A phenylalanine on a helix of the target, a DUF6508 domain-containing protein from Nitriliruptor, is the most distinctive residue of this site. Several side chains of our binder, a nanobody, gather around its ring, and arginines lie close by. Every structure and binding outcome here is computed, and none is measured.

The target sequence: MSETIAGNTGYLGYTGGWAPVCALIEPLERDEPDAIQRLLREAHRSGLVTSFDWPTWMTGRGRELSGHPEQIAGATLEECRRLLVAHVRRDRFVTGHLRAMIDGGEVPTILRRAAELTGNA

The starting nanobody: QVQLQESGGGLVQPGGSLRLSCAASGSGVKILVMGWYRQAPGKQREQVATIEAGGSANYADSVKGRFTISRDNAKNTVYLQMNSLKPEDTAVYYCNALYLDSYGTEYESWGQGTQVTVSS

Backbone model:
Amino acid sequence: MSETIAGNTGYLGYTGGWAPVCALIEPLERDEPDAIQRLLREAHRSGLVTSFDWPTWMTGRGRELSGHPEQIAGATLEECRRLLVAHVRRDRFVTGHLRAMIDGGEVPTILRRAAELTGNA
Amino acid sequence: QVQLQESGGGLVQPGGSLRLSCAASGSGVKILVMGWYRQAPGKQREQVATIEAGGSANYADSVKGRFTISRDNAKNTVYLQMNSLKPEDTAVYYCNALYLDSYGTEYESWGQGTQVTVSS
Repeated sequence: MSETIAGNTGYLGYTGGWAPVCALIEPLERDEPDAIQRLLREAHRSGLVTSFDWPTWMTGRGRELSGHPEQIAGATLEECRRLLVAHVRRDRFVTGHLRAMIDGGEVPTILRRAAELTGNA
Repeated sequence: QVQLQESGGGLVQPGGSLRLSCAASGSGVKILVMGWYRQAPGKQREQVATIEAGGSANYADSVKGRFTISRDNAKNTVYLQMNSLKPEDTAVYYCNALYLDSYGTEYESWGQGTQVTVSS
């Protein structure tokens, strides 16, 4: 039996926005209670989490970005979105993945770059 | 839509081995992740091992070093080699797949499960 996990949303272009997600940088870095749940909820509500072939993307352009903060600092907003989504998706299949990406600084780096690009810095 | 067919479960003595197979069928889809989950009586379903389309594999701590997940892309089949089996590995093992259809919509499929019983 197959079920749709995440579809393209009718509100992606309407409710899209980085502000609620970028507001979570400090809560995530402080490991506040439920900060990761809030990140997941706000990323979905903001329309940032869309379907794409993230595992393949992570073997190409995503590989050049992930683990390379200087590359993320020059990333486009769409690249920030894709990299964030890849980590969100992977967390369902790799226990502790988002925690590790937050502790290692990668998620905060993505969000700070996105904040710069969207005027939320 | 993707259909998942599990096989390879059974009864085995502690220390023994089993190899589970899960064949995915469906046209017009791109499989992103496949993996195995298990549910023992009275427990929640838990992740055992997953493998991404790019080959990256991940394991639950309780099975690291004993279980190996692998993938045959030509057959759209994933395997779970289970060695050094323990009674606590007794569970129904479910195959799971995350995939995209031709329109880019994500779906998740579950197999019906295959019983693994490790008894002394």

Numbering runs sequentially along each chain, not by an antibody scheme. The phenylalanine is target F93, met by binder V33, Q47, T50 and L98. Binder K30, E52, E106 and E108 form salt bridges with target D53, R90, R89 and R92, respectively. Each design mutates the template, meaning the best binder so far, and is compared with it.

Consider E106D, which is predicted to worsen binding greatly. In CDR3, the template's glutamate lies against target S51, hydrogen bonds to it and pairs with target R89. The aspartate design yields no reliable complex. Aspartate keeps the charge but is one carbon shorter, so reach probably matters.

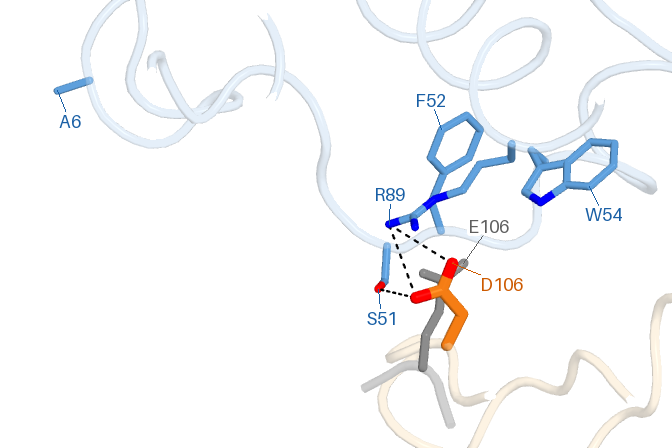
E106D near target S51 and R89, with the old side chain gray, the new one orange and target residues blue. These views use one predicted model apiece and draw its polar contacts as dashes; the text goes by what most predictions agree on, which may be fewer bonds.

Provided L100F is present, the binder's predicted hold on the target loosens sharply. This CDR3 leucine rests against target F52, and with phenylalanine the binder finds no convincing placement. A flat, rigid ring may fit poorly where a branched chain sits comfortably.

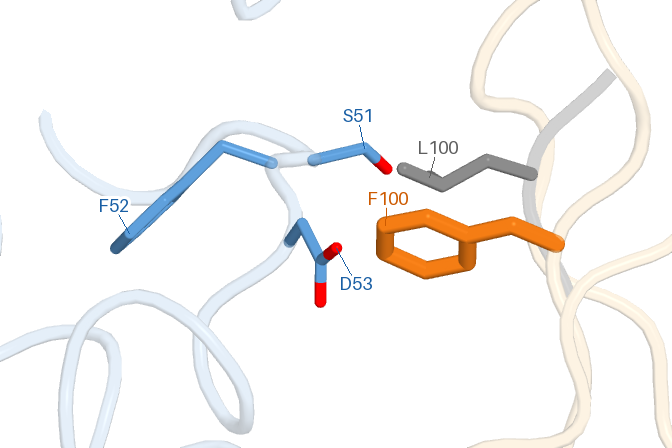
L100F with target S51, F52 and D53.

Note that with G54H in place, the binder is predicted to bind better. The CDR2 glycine only grazes target P55 and T59. Histidine lies against both, and also contacts and hydrogen bonds to target T56. Binder Q47 gains a hydrogen bond to the backbone of target R92 as well. A polar ring seems well suited to this threonine-bearing helix, and G54H joins the template.

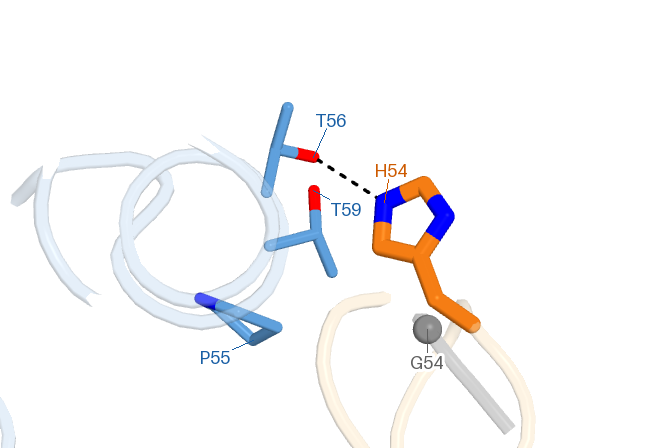
G54H with target P55, T56 and T59.

With S56R, the modelled complex seems more tightly bound. The CDR2 serine has no lasting contact, whereas arginine lies along target R90. Two neighboring positive charges should repel, so the contacts explain the gain only in part. Arginines can stack, however, and binder E52 may offset the charge. S56R is carried forward.

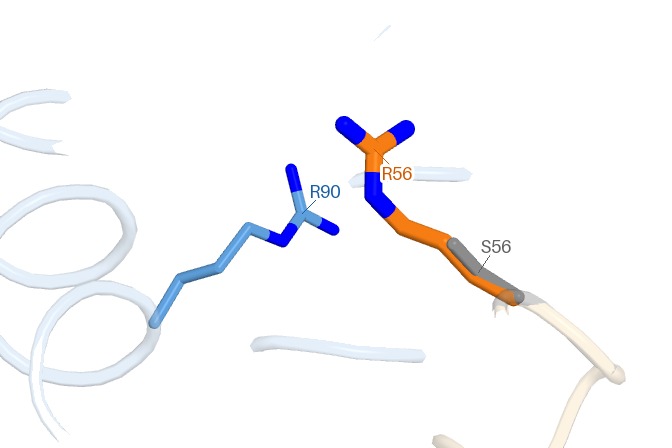
S56R beside target R90, with the old binder laid onto the new pose.

Consider E106Q, which greatly weakens predicted binding. The template's glutamate touches target R89 and forms a salt bridge with it, while the glutamine design has no trustworthy bound structure. Glutamine keeps the length and drops the charge. Read alongside E106D, this suggests that the position needs both.

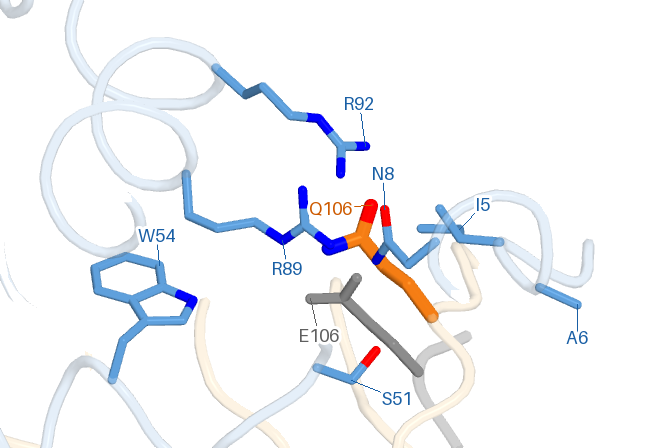
E106Q near target S51, R89 and R92, with the variant laid onto the earlier design's pose.

Provided S109N is present, the binder's grip is expected to stay about the same. Neither serine nor asparagine at this CDR3 position keeps up a contact with the target, so the exchange presumably has little to act on. The template retains serine.

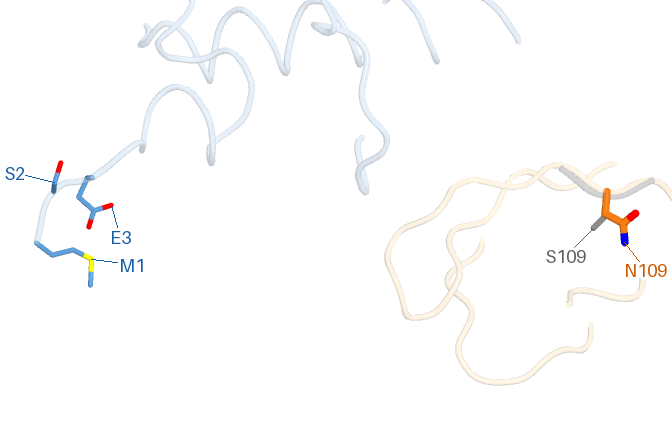
S109N with target M1, S2 and E3.

With Y107F in place, the binder plausibly binds about as well as before, according to the prediction. The CDR3 tyrosine has no persistent partner, while phenylalanine, lacking the hydroxyl, touches target T4. A new contact need not bring a benefit, and the template keeps tyrosine.

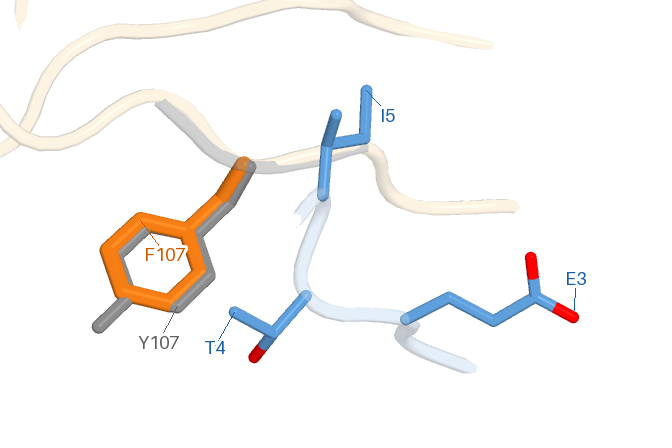
Y107F with target E3, T4 and I5.

With V33A, the modelled complex seems far more loosely bound. The CDR1 valine touches both target W54 and F93, but alanine reaches only F93. Binder L100 also loses target F52, and the hydrogen bond from binder Q47 moves from the backbone of target R92 to that of T95. Removing the valine's methyl groups probably leaves a gap beside the aromatic rings and unsettles the wider interface.

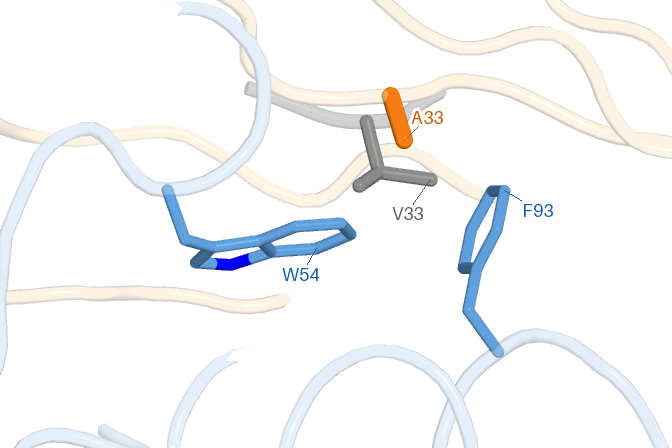
V33A with target W54 and F93.

Consider L98K, which is computed to make binding much worse. The CDR3 leucine presses against target F93, and the lysine design gives no dependable complex. The likely cost is a positive charge placed in a hydrophobic contact, with target R92 nearby.

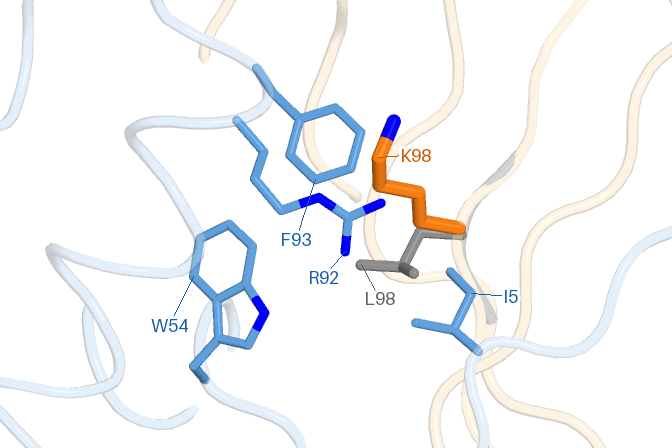
L98K near target W54, R92 and F93, with the variant laid onto the earlier design's pose.

Provided A53I is present, the predicted hold tightens. The CDR2 alanine makes no regular contact, but isoleucine reaches target P55, which binder H54 now leaves. Proline's ring is nonpolar, and a branched hydrocarbon may cover it better than histidine does. A53I enters the template alongside G54H and S56R.

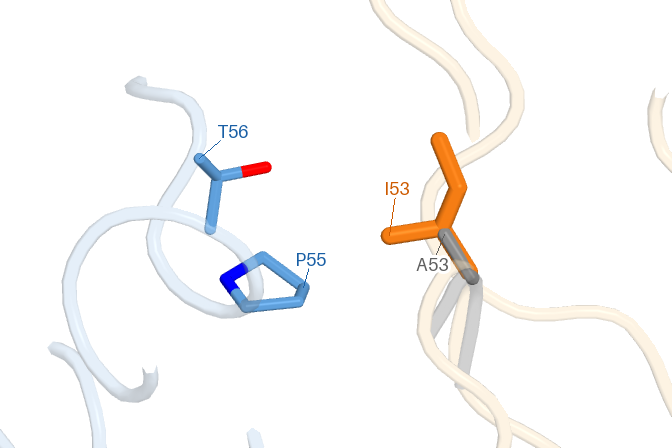
A53I with target P55 and T56.

Note that with E52F in place, the binder is expected to bind far worse. The CDR2 glutamate touches target W54 and forms a salt bridge with target R90. Phenylalanine contacts target W54, R90 and F93, but cannot pair charges. Meanwhile binder I53 loses target P55, and binder R56 loses target R90. The ring probably disturbs its neighbors while removing the charge that helps the arginines sit together.

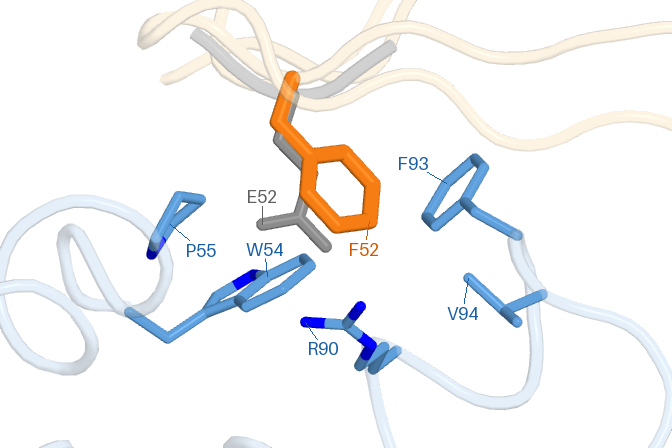
E52F with target W54, P55, R90 and F93.

With L100W, the modelled complex seems more loosely bound. Leucine now touches target F52 and D53, whereas tryptophan keeps only D53. Binder L32 loses target D53 too, although binder H54 regains target P55. Both aromatic replacements fare poorly, which suggests a preference for leucine's shape. Bulk alone does not explain it, since the smaller phenylalanine costs more against its own template.

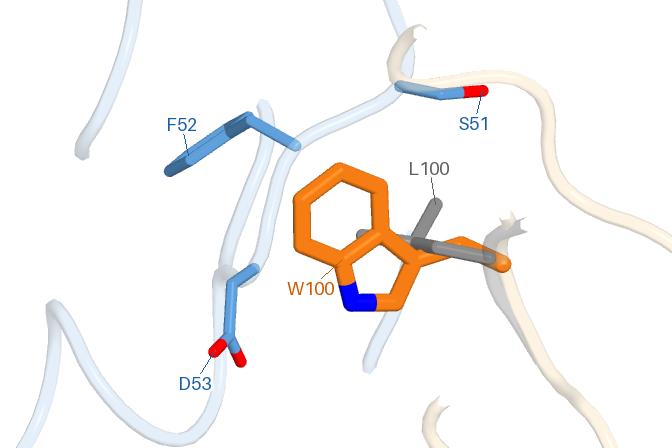
L100W with target S51, F52 and D53.

Consider E108I, which leaves predicted binding about where it is. The CDR3 glutamate's salt bridge with target R92 disappears, and isoleucine merely brushes target R92 and F93. Binder E106 gains a hydrogen bond to target S51, which may compensate. This salt bridge appears dispensable, though without a gain the template keeps glutamate.

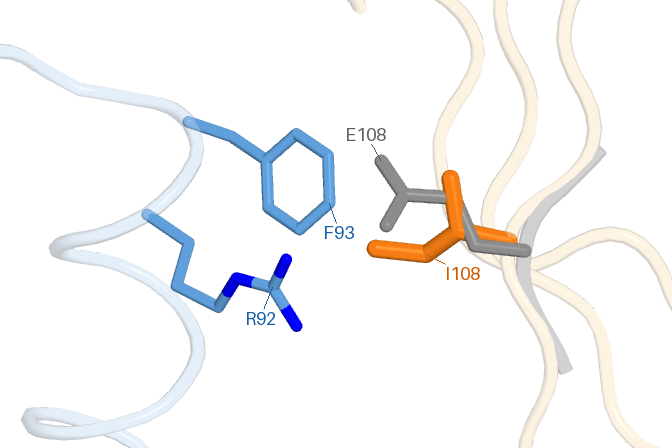
E108I with target R92 and F93.

Provided T50R is present, the binder's hold is predicted to loosen greatly. The CDR2 threonine sits against target F93 and hydrogen bonds to its backbone. With arginine, no credible binding arrangement emerges. A long, charged side chain probably cannot fit where a short, polar one approaches so closely.

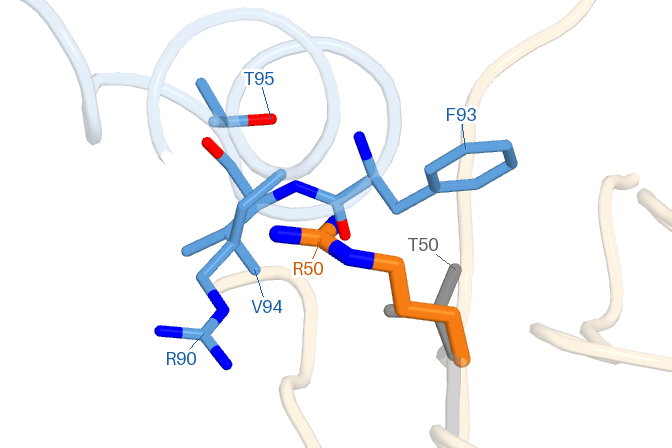
T50R near target R90, F93 and V94, with the variant laid onto the earlier design's pose.

With N58R in place, the prediction is that the binder binds much worse. The CDR2 asparagine leans on target V94, and the arginine design leaves the binder's position uncertain. Extra length and charge may be unwelcome against this nonpolar loop residue, though that one contact says little about why the loss is so large.

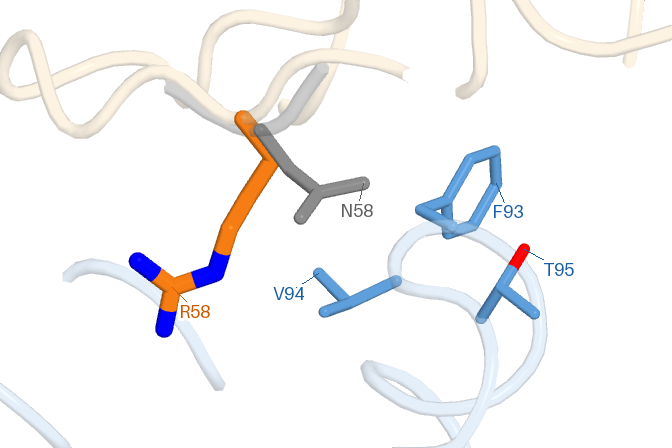
N58R with target F93, V94 and T95.

With H54L, the computed complex seems more loosely bound. Histidine touches target T56 and T59 and hydrogen bonds to T56. Leucine retains only T59, and a new contact between binder E52 and target P55 does not make up the difference. Since glycine also falls short of histidine, the position seems to reward a side chain that both reaches the threonines and hydrogen bonds.

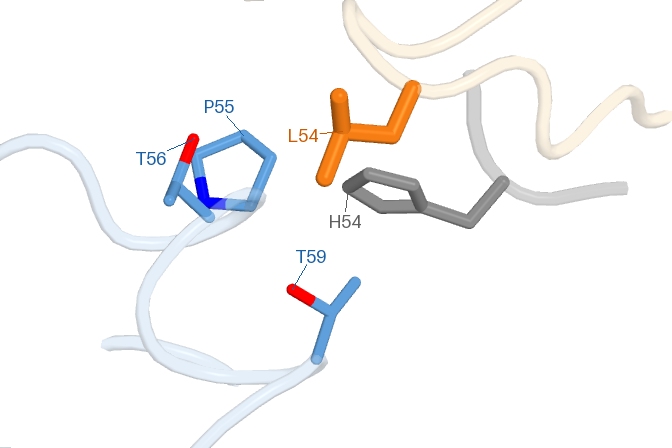
H54L with target P55, T56 and T59.

The best design overall is A53I+G54H+S56R, with all its mutations in CDR2. It is predicted to bind far better than the starting nanobody, and its interface is modelled with confidence.

Its sequence: QVQLQESGGGLVQPGGSLRLSCAASGSGVKILVMGWYRQAPGKQREQVATIEIHGRANYADSVKGRFTISRDNAKNTVYLQMNSLKPEDTAVYYCNALYLDSYGTEYESWGQGTQVTVSS

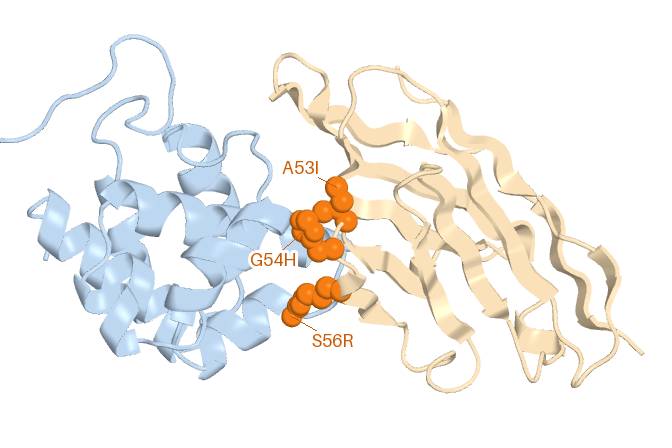
The whole final complex, with the target pale blue, the binder pale orange and the side chains that differ from the start as orange spheres.

What does this target want from a binder? The predictions favor a close, uncharged fit around target W54, F93 and V94: valine at binder position 33, leucine at 98, threonine at 50 and asparagine at 58. They favor leucine at 100 against target F52, and glutamates at 52 and 106 to pair with target R90 and R89. In CDR2 they also reward isoleucine at 53 on target P55, histidine at 54 hydrogen bonding to target T56, and arginine at 56 beside target R90. Binder positions 107, 108 and 109 tolerate the replacements tried.

The same predictions argue against long, positive side chains at binder positions 50, 58 and 98, and against aromatic rings at 52 and 100. They also disfavor trimming V33, shortening or neutralizing E106, and exchanging the polar ring of H54 for leucine.